# Antibody Recognition of a BppU N-Terminal Domain, Mutation by Mutation

The surface covered by the binder is a mixed patch: small alanines on a short helical stretch, a leucine on a strand, and loops carrying polar and charged side chains. It belongs to the target, a BppU N-terminal domain-containing protein from an Acidobacteriota bacterium. The binder is an antibody Fv, with a heavy chain (HC) and a light chain (LC). All structures and all gains, losses and neutral results described here are computed estimates, not measurements.

Target sequence: MPAGIYNFTCDQGATFERVIEITNYDDSIVDLSGKTGRMQVRKDIESASALIELTTENNRMTFDSNAGSITLLISAADTAALQFSGIYDLEVVSSDGTVDRVLQGIFDLDENVTT

Starting antibody, the first template: VH: QVQLQESGPGLVAPSQSLSITCTVSGFSLTSNVVNWVRQPPGKGLEWLGMINHNGLILYNSALKSRLSISKDNSKSQVFLKMNSLHTDDTARYYCARHGRYGMDYWGQGTTVTVSS VL: DIVLTQSPASLSASVGETVTITCRASGNIYANLAWYQQKQGKSPQLLVYYANNLLDGVPSRFSGSGSGTQYSLKINSLQPDDFGSYYCQHDLDETTFGGGTKLEIK

Backbone model:
């Protein structure tokens, strides 16, 4: 199943918090139990390194298996340190190693928070 | 070698202003974040604010009305100004780089005493 | 505003002992918590980031733990060089330090 397209706007210097509800195409809740997640933001598709990484292991991504939701979180200090907008994908990894790309899109850094 | 060094007035009278300069080397202000932190004698650390690579400034909300942070990228200097000084503003003032994981490099600090 | 409350404010311990310092947040900080060590007369030094990750060069006898609103720094087998003050800090929103814990030699 192809990844959903969703674009984020991140205000530089502000806490970034987004709750994403993901469902199967029959509107049932996606089972996130026992799974991990990762989201890499890259300047472009050719970049070897991420501008920032959000994972269930680095506390920038949290699963709520009861709600079928994913919370993305970047601290104000970290959004203040971001230098570029980018592109991203978000992957959910099952315990058997199966990788599902559930979202992709633009990660737009808004530097105009104080003009 | 990453280094930061604060330079300040030493002694300042109440109701006046202090100005402190943080001179950095070993990294560029156009790609790094610098924080200001103070420590009154015998007390804990208090974050004052930061300035990022683009010139975005965040302030401690309790002190914001008295603080001004700025920088000169070409001179590798960050500036802190605090107005309307009280004796409670007596402290050691630090600048610190915000690295990938936190404030990983600190200056040695400069002591400012607010006294008549 | 999310405030950090450290306990104890001070403690005395002997070399070789194990101590635990706690930091409580008034709201969830999602492990955006760091620990700093400050030796007498010196600048603070970062020890732990994201609650439980040691900065390179920090001895393994230090360990951080916690989630949500409750966090701890544990120091096993205290060495003479470990005495000083310890501060927790979060930067989820406005950067905020805890009040500090002074660790003194007994």
């Amino acid at each position: 199943m192809p990844a959903g397209i969703y674009n984020f706007t991140c205000d530089q210097g502000a806490t970034f918090e987004r709750v994403i509800e993901i469902t199967n195409y029959d509107d049932s809740i996606v089972d996130l139990s026992g799974k991990t997640g990762r989201m890499q933001v890259r300047k472009d598709i050719e970049s070897a390194s991420a501008l920032i990484e959000l994972t269930t292991e680095n506390n920038r991504m949290t699963f709520d298996s009861n709600a079928g939701s994913i919370t993305l979180l970047i601290s104000a200090a970290d959004t203040a340190a971001l230098q570029f907008s980018g592109i991203y994908d978000l992957e959910v990894v099952s315990s058997d190693g199966t990788v599902d790309r559930v979202l992709q899109g633009i990660f737009d850094l808004d530097e105009n928070v104080t003009t | 070698q990453v280094q930061l060094q604060e330079s300040g007035p030493g002694l300042v009278a109440p109701s006046q202003s202090l100005s402190i300069t943080c001179t950095v080397s070993g990294f560029s202000l156009t790609s790094n974040v610098v924080n200001w932190v103070r420590q009154p004698p015998g007390k804990g650390l208090e974050w004052l604010g930061m300035i990022n690579h683009n010139g975005l400034i965040l302030y401690n909300s309790a002190l914001k009305s008295r603080l001004s942070i700025s920088k000169d990228n070409s001179k590798s200097q960050v500036f802190l100004k605090m107005n309307s000084l009280h004796t409670d503003d007596t402290a050691r003032y630090y600048c610190a780089r915000h690295g990938r994981y936190g404030m990983d490099y600190w200056g040695q600090g400069t002591t400012v005493t607010v006294s008549s | 505003d999310i405030v950090l409350t450290q306990s104890p404010a001070s403690l005395s311990a002997s070399v070789g002992e194990t101590v635990t310092i706690t930091c409580r947040a008034s709201g969830n900080i999602y492990a955006n918590l760091a620990w700093y060590q400050q030796k007498q007369g010196k600048s603070p030094q970062l020890l732990v980031y994201y609650a439980n990750n040691l900065l390179d060069g920090v001895p393994s006898r230090f360990s951080g733990s916690g989630s949500g609103t409750q966090y701890s720094l544990k120091i096993n087998s205290l060495q003479p060089d470990d005495f000083g003050s310890y501060y927790c800090q979060h930067d989820l929103d406005e950067t905020t330090f805890g009040g500090g814990t002074k660790l003194e030699i007994k």

Residues are numbered sequentially along each chain as shown, not by an antibody numbering scheme. On the target, Ala76, Ala77, Asp78, Ala80 and Ala81 form the helical part, Leu73 lies on a strand, and Gln12, Gly13, Thr15, Asn59, Arg60, Leu82, Gln83, Glu111 and Val113 are among the loop residues. In the starting model, the heavy chain mainly covers Gln12, Gly13 and the stretch from Ala80 to Gln83. The light chain covers Leu73 to Asp78, Thr15 and Arg60.

Each mutant below is compared with the current template, which changes only when a mutant is superior.

## 1. LC Ala31→Phe/LC Asp91→Arg

Both mutations are in the light chain. Ala31, in CDR-L1, makes only marginal contact with the target's Asn59. Asp91, in CDR-L3, packs against the target's Ala77.

This double mutant is strongly inferior by the score, and the template stays. The complex is not modelled with confidence, so no new contacts can be read. Size may contribute, since both incoming side chains are much larger than those they replace.

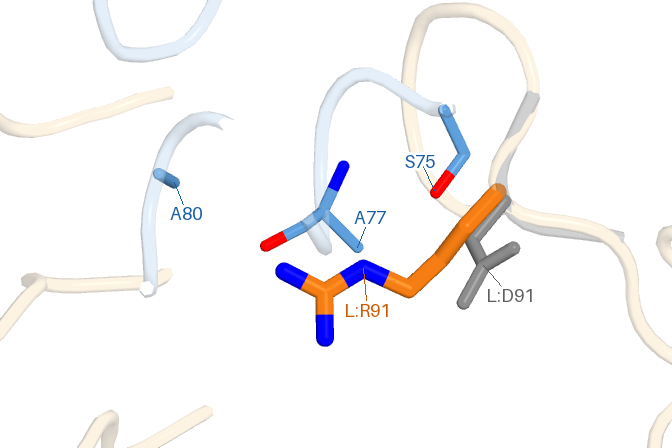
LC Asp91→Arg laid onto the earlier design's pose, with the old side chain in gray, the new one in orange and the target's Ser75, Ala77 and Ala80 in blue. Throughout, dashed lines are the polar contacts of just the one model drawn; a bond that most other predictions lack is treated as absent in the text.

## 2. HC Asn52→Phe/HC Leu56→Gly

These mutations fall in CDR-H2. The side chain of Asn52 hydrogen-bonds to the backbone of the target's Ala80, while Leu56 packs on the target's Gln12.

The pair is predicted to destabilize the complex severely, so the template is unchanged. The model offers no dependable placement for either new residue. A plausible reason is that Phe has no side-chain group able to hydrogen-bond like Asn, and Gly has no side chain with which to pack.

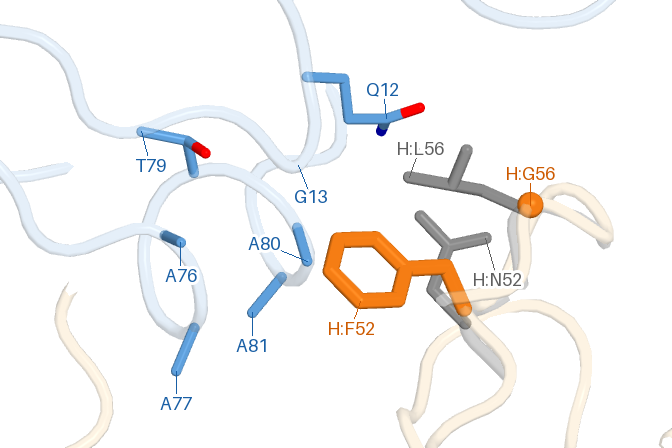
HC Asn52→Phe/HC Leu56→Gly laid onto the earlier design's pose, near the target's Gln12, Gly13, Ala80 and Ala81.

## 3. LC Tyr50→Ala/LC Asp91→Phe

Tyr50, in CDR-L2, hydrogen-bonds to the target's Arg60 and Asp78. Asp91 is again the CDR-L3 residue against Ala77, now exchanged for an aromatic one.

Predicted affinity decreases sharply, and the template is retained. The pose is too uncertain to assign replacement contacts. Ala cannot supply the hydrogen bonds of Tyr, which probably matters beside two charged target residues, although the Asp91 mutation may share the blame.

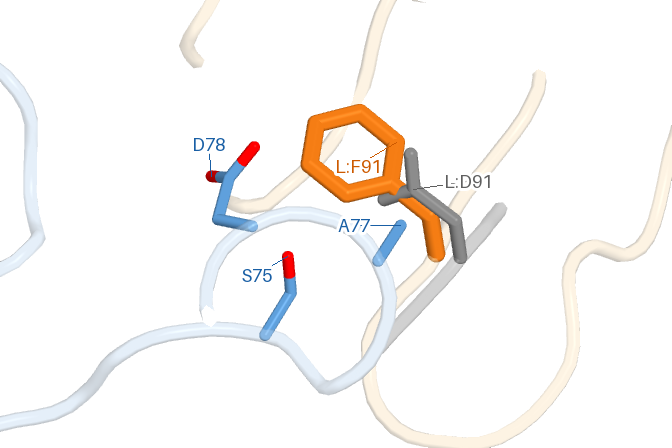
LC Asp91→Phe beside the target's Ser75, Ala77 and Asp78.

## 4. HC Ser31→Gly/HC His98→Arg

Ser31, in CDR-H1, hydrogen-bonds to the target's Gln83 through its own backbone. His98, in CDR-H3, just grazes the target's Ala77.

The mutant is superior by the score and becomes the new template. Gly31 keeps the backbone hydrogen bond to Gln83. Arg98 packs on Ala77 and forms a salt bridge with the target's Asp78. Opposite charges pairing at Asp78 is the likeliest source of the gain, though the two mutations are not separated.

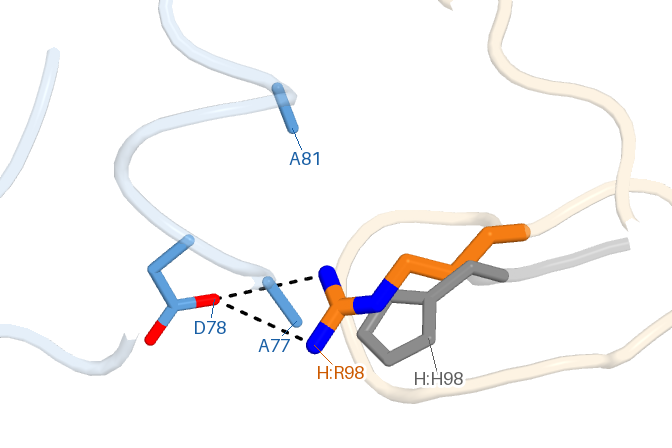
HC His98→Arg near the target's Ala77, Asp78 and Ala81.

## 5. HC His53→Leu/HC Arg98→Met

In the new template, His53 of CDR-H2 hydrogen-bonds to the target's Gln12 and to the backbone of Leu82, and packs on Ala81 and Gln83. Arg98 holds the salt bridge to Asp78 and packs on Ala77.

By the score, this mutant is far inferior, and the template carries on. No reliable new contacts emerge from the model. Both replacements are hydrophobic: Leu cannot replace the hydrogen bonds of His, nor Met the charge of Arg, which may explain the loss.

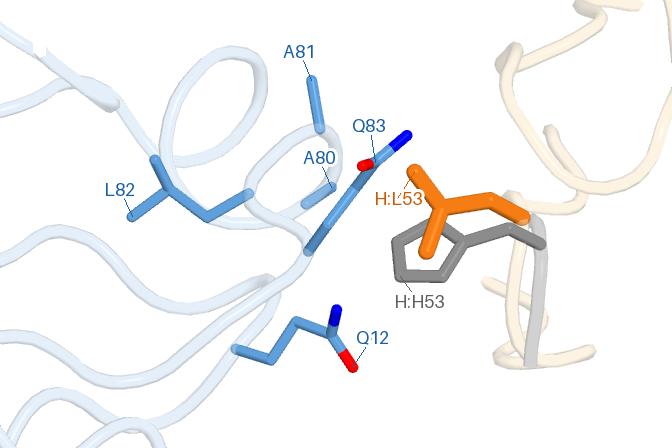
HC His53→Leu near the target's Gln12, Ala80, Ala81, Leu82 and Gln83.

## 6. HC His53→Phe/HC Arg98→Asn

The same two positions change again, with the same template contacts at stake. This time His53 gives way to another aromatic residue, and Arg98 to a polar but uncharged one.

The complex is again predicted to be greatly destabilized, and the template does not change. The new residues cannot be placed with confidence. Phe keeps a ring but not the hydrogen-bonding ability of His, and Asn lacks the positive charge that pairs with Asp78; either loss could contribute.

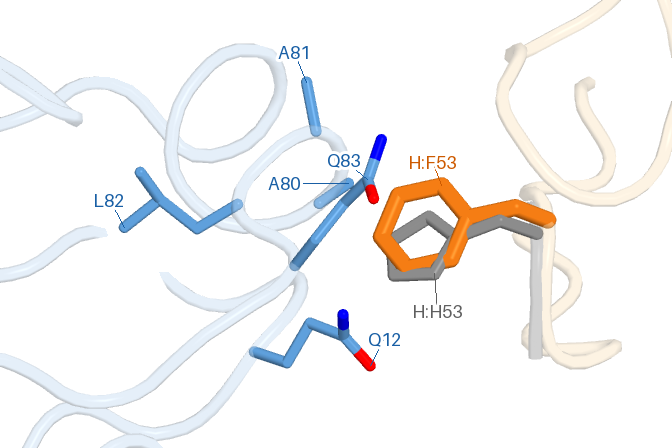
HC His53→Phe near the target's Gln12, Ala80, Ala81, Leu82 and Gln83.

## 7. HC Leu56→Pro/LC Asp91→Arg

In the current template, Leu56 packs on the target's Gln12 and Val113. Asp91 packs on Ala77 and also shares a backbone-to-backbone hydrogen bond with it. Its mutation to Arg returns, now paired with a heavy-chain change.

A large drop in predicted affinity follows, leaving the template in place. The modelled interface is not trustworthy enough to list contacts. Pro is rigid and Arg reverses the charge of Asp, so either may be poorly tolerated, but the contacts do not decide between them.

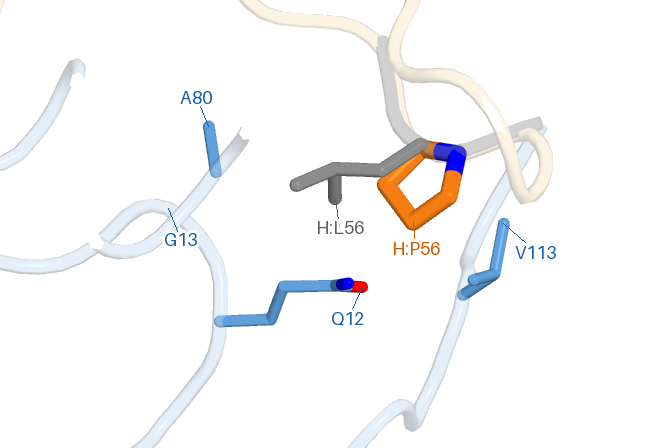
HC Leu56→Pro laid onto the earlier design's pose, near the target's Gln12, Gly13, Ala80 and Val113.

## 8. LC Tyr50→Phe/LC Leu92→Gly

Tyr50 packs on the target's Asn58 in this template's model. Leu92, in CDR-L3, packs on the target's Thr15, Leu73 and Ser75, while its backbone hydrogen-bonds to Thr15 and Ala76.

This mutant ranks far below the template, which remains. Its contacts cannot be assigned with confidence. Losing the hydrophobic side chain at position 92 is a reasonable suspect, because Gly has nothing to set against Leu73; the part played by the missing Tyr50 hydroxyl is unclear.

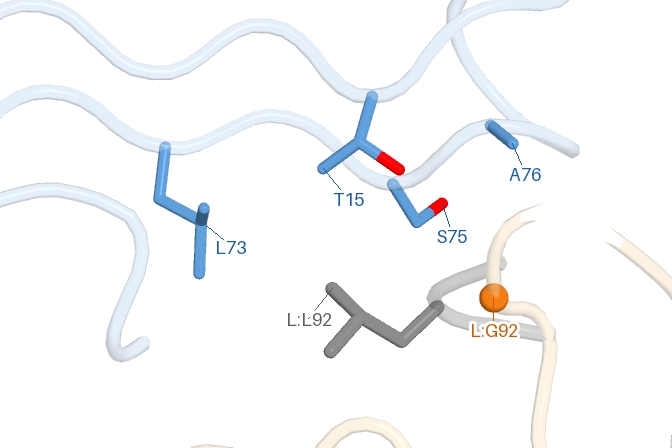
LC Leu92→Gly laid onto the earlier design's pose, near the target's Thr15, Leu73, Ser75 and Ala76.

## 9. HC Asn54→Phe/HC Arg98→Tyr

Asn54, in CDR-H2, hydrogen-bonds to the target's Gln12. Arg98 still provides the salt bridge to Asp78 and the packing on Ala77.

The double mutant is much inferior by the score, and the template holds. Here new contacts are visible: Phe54 packs on the target's Glu111, and Tyr98 packs on Ala77 and Ala81 and hydrogen-bonds to Asp78. Elsewhere, HC Asn52 loses its hydrogen bond to Gln12, and LC Leu92 its packing on Ser75. A neutral Tyr cannot replace the charge pairing of Arg, a likely part of the cost.

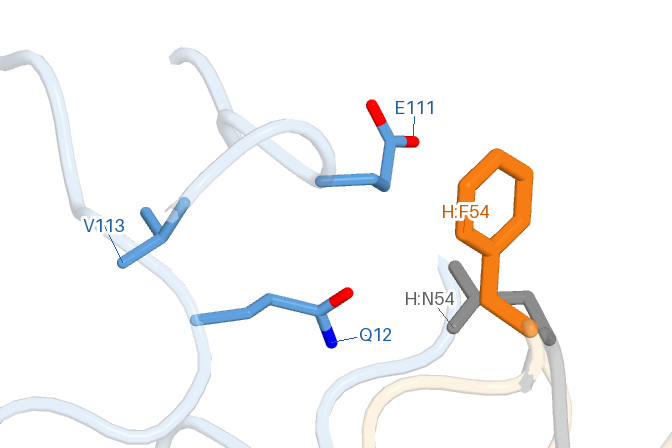
HC Asn54→Phe near the target's Gln12, Glu111 and Val113.

## 10. HC Gly31→Tyr/HC Leu56→Tyr

Gly31 uses its backbone to hydrogen-bond to the target's Gln83, and Leu56 packs on Gln12 and Val113. Both positions receive a large aromatic residue.

Predicted affinity decreases, though less drastically than in the preceding mutant, and the template stands. Tyr31 preserves the backbone hydrogen bond. Tyr56 packs on the target's Gly13 and Asn112 instead of Gln12 and Val113. The larger ring at position 56 may not fit the site occupied by Leu, but Tyr31 could also contribute.

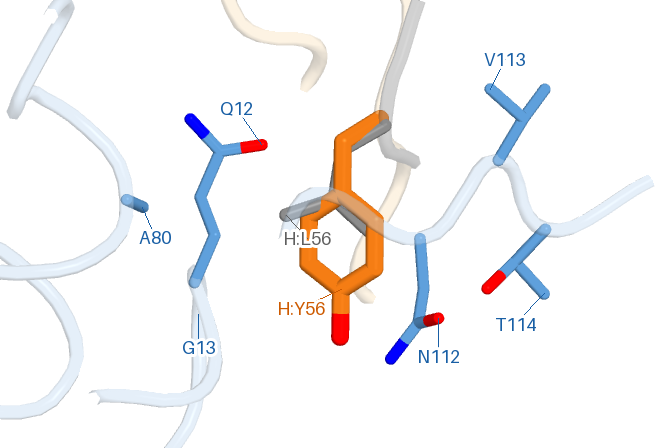
HC Leu56→Tyr near the target's Gln12, Gly13, Asn112 and Val113.

## 11. HC Leu56→Asn/LC Asp91→Gly

Leu56 and Asp91 are exchanged together once more, from the same contacts with Gln12 and Val113 on one side and Ala77 on the other.

The outcome is a severe predicted destabilization, with no change of template. The model gives no firm view of the new contacts. Asn is polar where Leu offers a hydrophobic surface, and Gly removes the Asp side chain altogether; the result does not show which matters more.

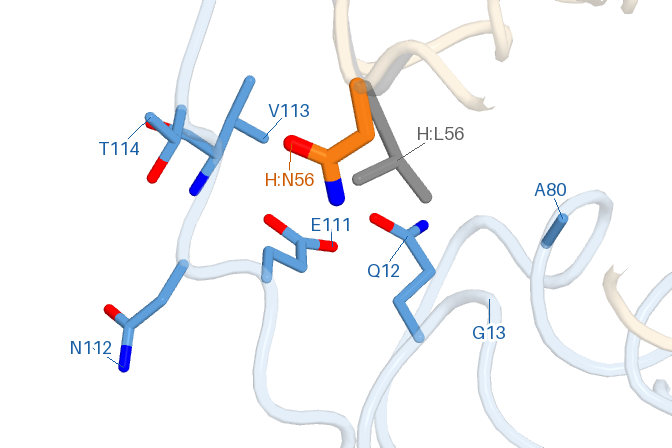
HC Leu56→Asn laid onto the earlier design's pose, near the target's Gln12, Gly13, Glu111 and Val113.

## 12. HC Asn52→Leu/HC Asn54→Leu

Two neighbouring CDR-H2 asparagines become leucine. Asn52 hydrogen-bonds to the target's Gln12 and to the backbone of Ala80; Asn54 also hydrogen-bonds to Gln12.

This mutant is markedly inferior, and the template is kept. Its binding mode is not modelled with confidence. Leu side chains cannot form hydrogen bonds, so the probable penalty is the loss of polar contacts around Gln12 and Ala80.

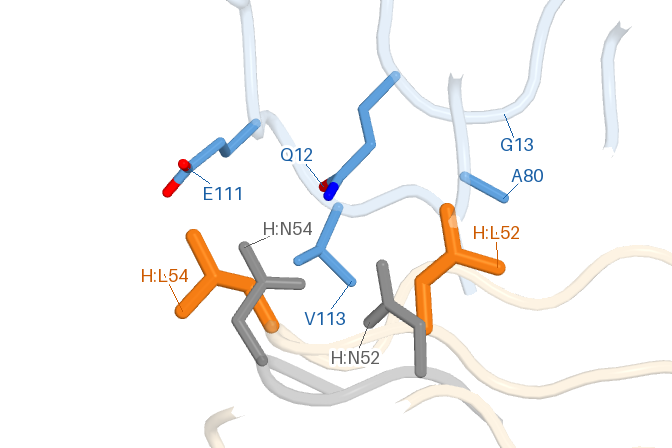
HC Asn52→Leu/HC Asn54→Leu near the target's Gln12, Gly13, Ala80, Glu111 and Val113.

## 13. HC Val33→Ala/LC Leu92→Phe

Val33, in CDR-H1, packs on the target's Ala81. Leu92 contributes its packing on Thr15, Leu73 and Ser75, together with its backbone hydrogen bonds to Thr15 and Ala76.

The mutant is inferior by the score, by a plain rather than extreme margin, and the template persists. Ala33 has no lasting contact with the target. Phe92 retains every contact of Leu92, yet HC Arg98 loses its packing on Ala77. The smaller side chain at position 33 probably leaves Ala81 less well covered.

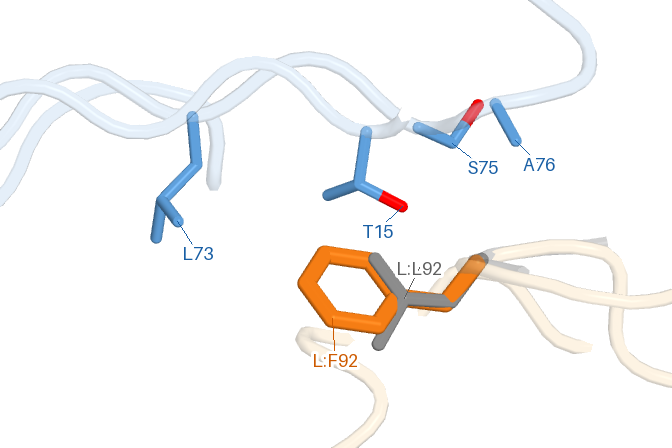
LC Leu92→Phe near the target's Thr15, Leu73, Ser75 and Ala76.

## 14. HC Asn54→Gln/LC Ala31→Glu

Asn54 hydrogen-bonds to the target's Gln12, and Ala31 packs on Asn59. Gln extends the first side chain while keeping its amide; Glu adds both length and negative charge to the second.

Predicted affinity falls plainly, so the template remains. Gln54 hydrogen-bonds to both Gln12 and Glu111, and Glu31 still packs on Asn59. However, HC Asn52 loses its hydrogen bond to Gln12, and LC Leu92 its packing on Ser75. These losses may outweigh the added bond, but the contacts do not settle the cause.

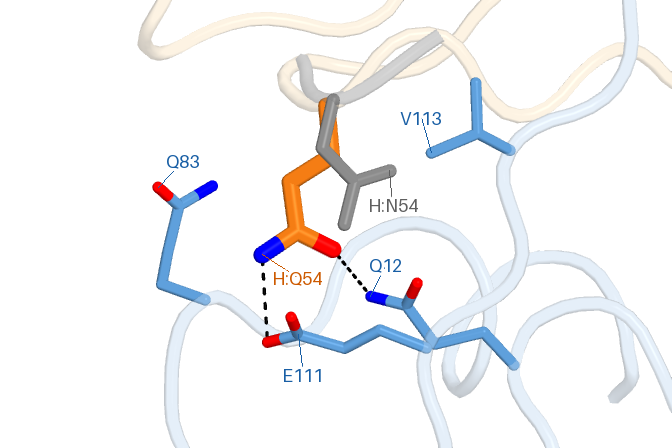
HC Asn54→Gln near the target's Gln12, Gln83, Glu111 and Val113.

## 15. HC Leu56→Val/LC Tyr30→Phe

Leu56 packs on the target's Gln12 and Val113. Tyr30, in CDR-L1, packs on Leu73. Both mutations are conservative: one shortens a hydrophobic side chain, and the other removes a hydroxyl from an aromatic ring.

Predicted affinity increases, and this mutant becomes the template. Val56 packs on Gln12 and Glu111, and Phe30 keeps its place against Leu73. In addition, HC Met50 packs on Ala80, HC His53 hydrogen-bonds to Gln83, and HC Asn54 packs on Glu111. The less polar Phe may suit Leu73 better, but the gain belongs to the pair.

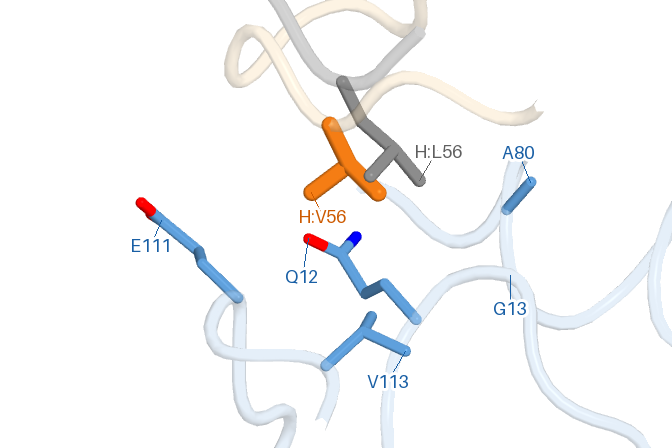
HC Leu56→Val near the target's Gln12, Gly13, Ala80, Glu111 and Val113.

## 16. HC His53→Phe/LC Phe30→Ile

In the updated template, His53 hydrogen-bonds to the target's Gln83 and to the backbone of Leu82, and packs on Ala81 and Gln83. Phe30 packs on Leu73.

The mutant is far inferior by the score, and the template is not replaced. No confident arrangement of the new residues is available. Phe53 cannot form the hydrogen bonds of His, and Ile30 is hydrophobic but not aromatic; the first loss seems the more telling, though the pair leaves this open.

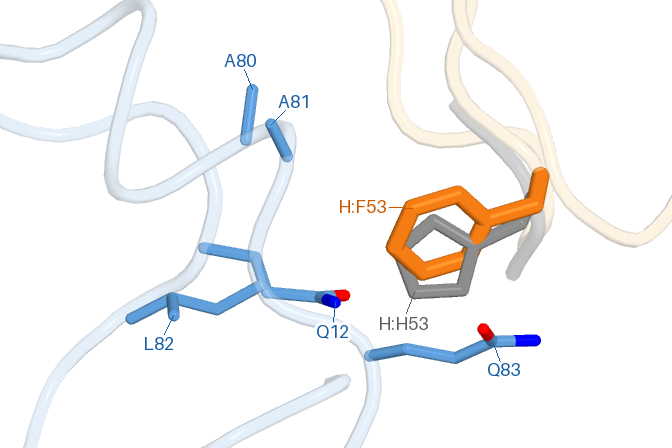
HC His53→Phe near the target's Gln12, Ala80, Ala81, Leu82 and Gln83.

## The best design

The best design is the template set by HC Leu56→Val/LC Tyr30→Phe, which also carries HC Ser31→Gly/HC His98→Arg. It is far superior to the starting antibody by the score, while its modelled interface is held with only moderate confidence.

Final antibody sequence: VH: QVQLQESGPGLVAPSQSLSITCTVSGFSLTGNVVNWVRQPPGKGLEWLGMINHNGVILYNSALKSRLSISKDNSKSQVFLKMNSLHTDDTARYYCARRGRYGMDYWGQGTTVTVSS VL: DIVLTQSPASLSASVGETVTITCRASGNIFANLAWYQQKQGKSPQLLVYYANNLLDGVPSRFSGSGSGTQYSLKINSLQPDDFGSYYCQHDLDETTFGGGTKLEIK

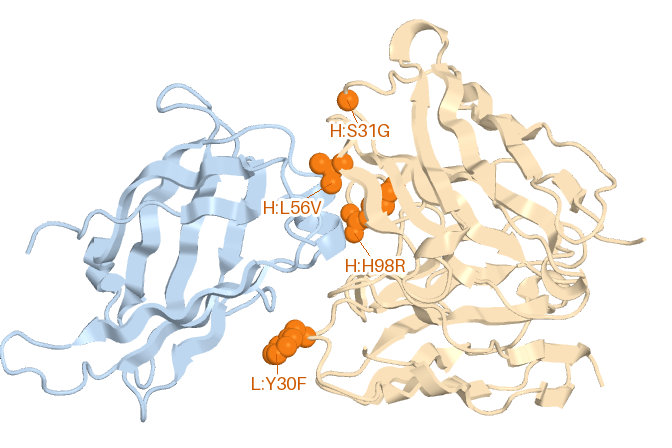
The whole final complex, with the target in pale blue, the binder in pale orange and the side chains that differ from the start as orange spheres.

## What this target wants from a binder

Every mutant carries two mutations, so the lessons for single positions are tentative. The predictions favor a polar, hydrogen-bonding CDR-H2 over the target's Gln12 and its stretch from Ala80 to Gln83. His is favored at HC 53, where Leu and Phe both appear in inferior mutants. Asn is favored at HC 52 and 54; hydrophobic replacements accompany large losses, and even the longer Gln at 54 brings no gain.

At HC 98, the predictions favor a positive charge facing the target's Asp78. Arg appears in the improved design, whereas Met, Asn and Tyr all accompany large losses. HC 56 favors a compact hydrophobic side chain: Val is preferred to Leu in its pair, while Gly, Pro, Asn and Tyr all appear in inferior mutants. Val at HC 33 is best kept to cover Ala81. At HC 31, the contact with Gln83 comes from the backbone and survives as Ser, Gly or Tyr, so the side chain there matters less clearly.

On the light chain, an aromatic residue at position 30 suits Leu73, with Phe favored over Tyr in its pair. Position 31 is best left as small Ala, and Tyr is favored at 50 over Ala or Phe. Asp at 91 should stay, since Arg, Phe and Gly all accompany large losses. Leu at 92 is also the safer choice: Gly removes its packing, and Phe brings no benefit despite keeping the contacts.

The general advice is to match charge at Asp78, preserve polar contacts around Gln12 and Gln83, and keep modest hydrophobic side chains where they already pack. What the predictions disfavor is swapping hydrogen-bonding residues for greasy ones, or adding bulk without a clear partner.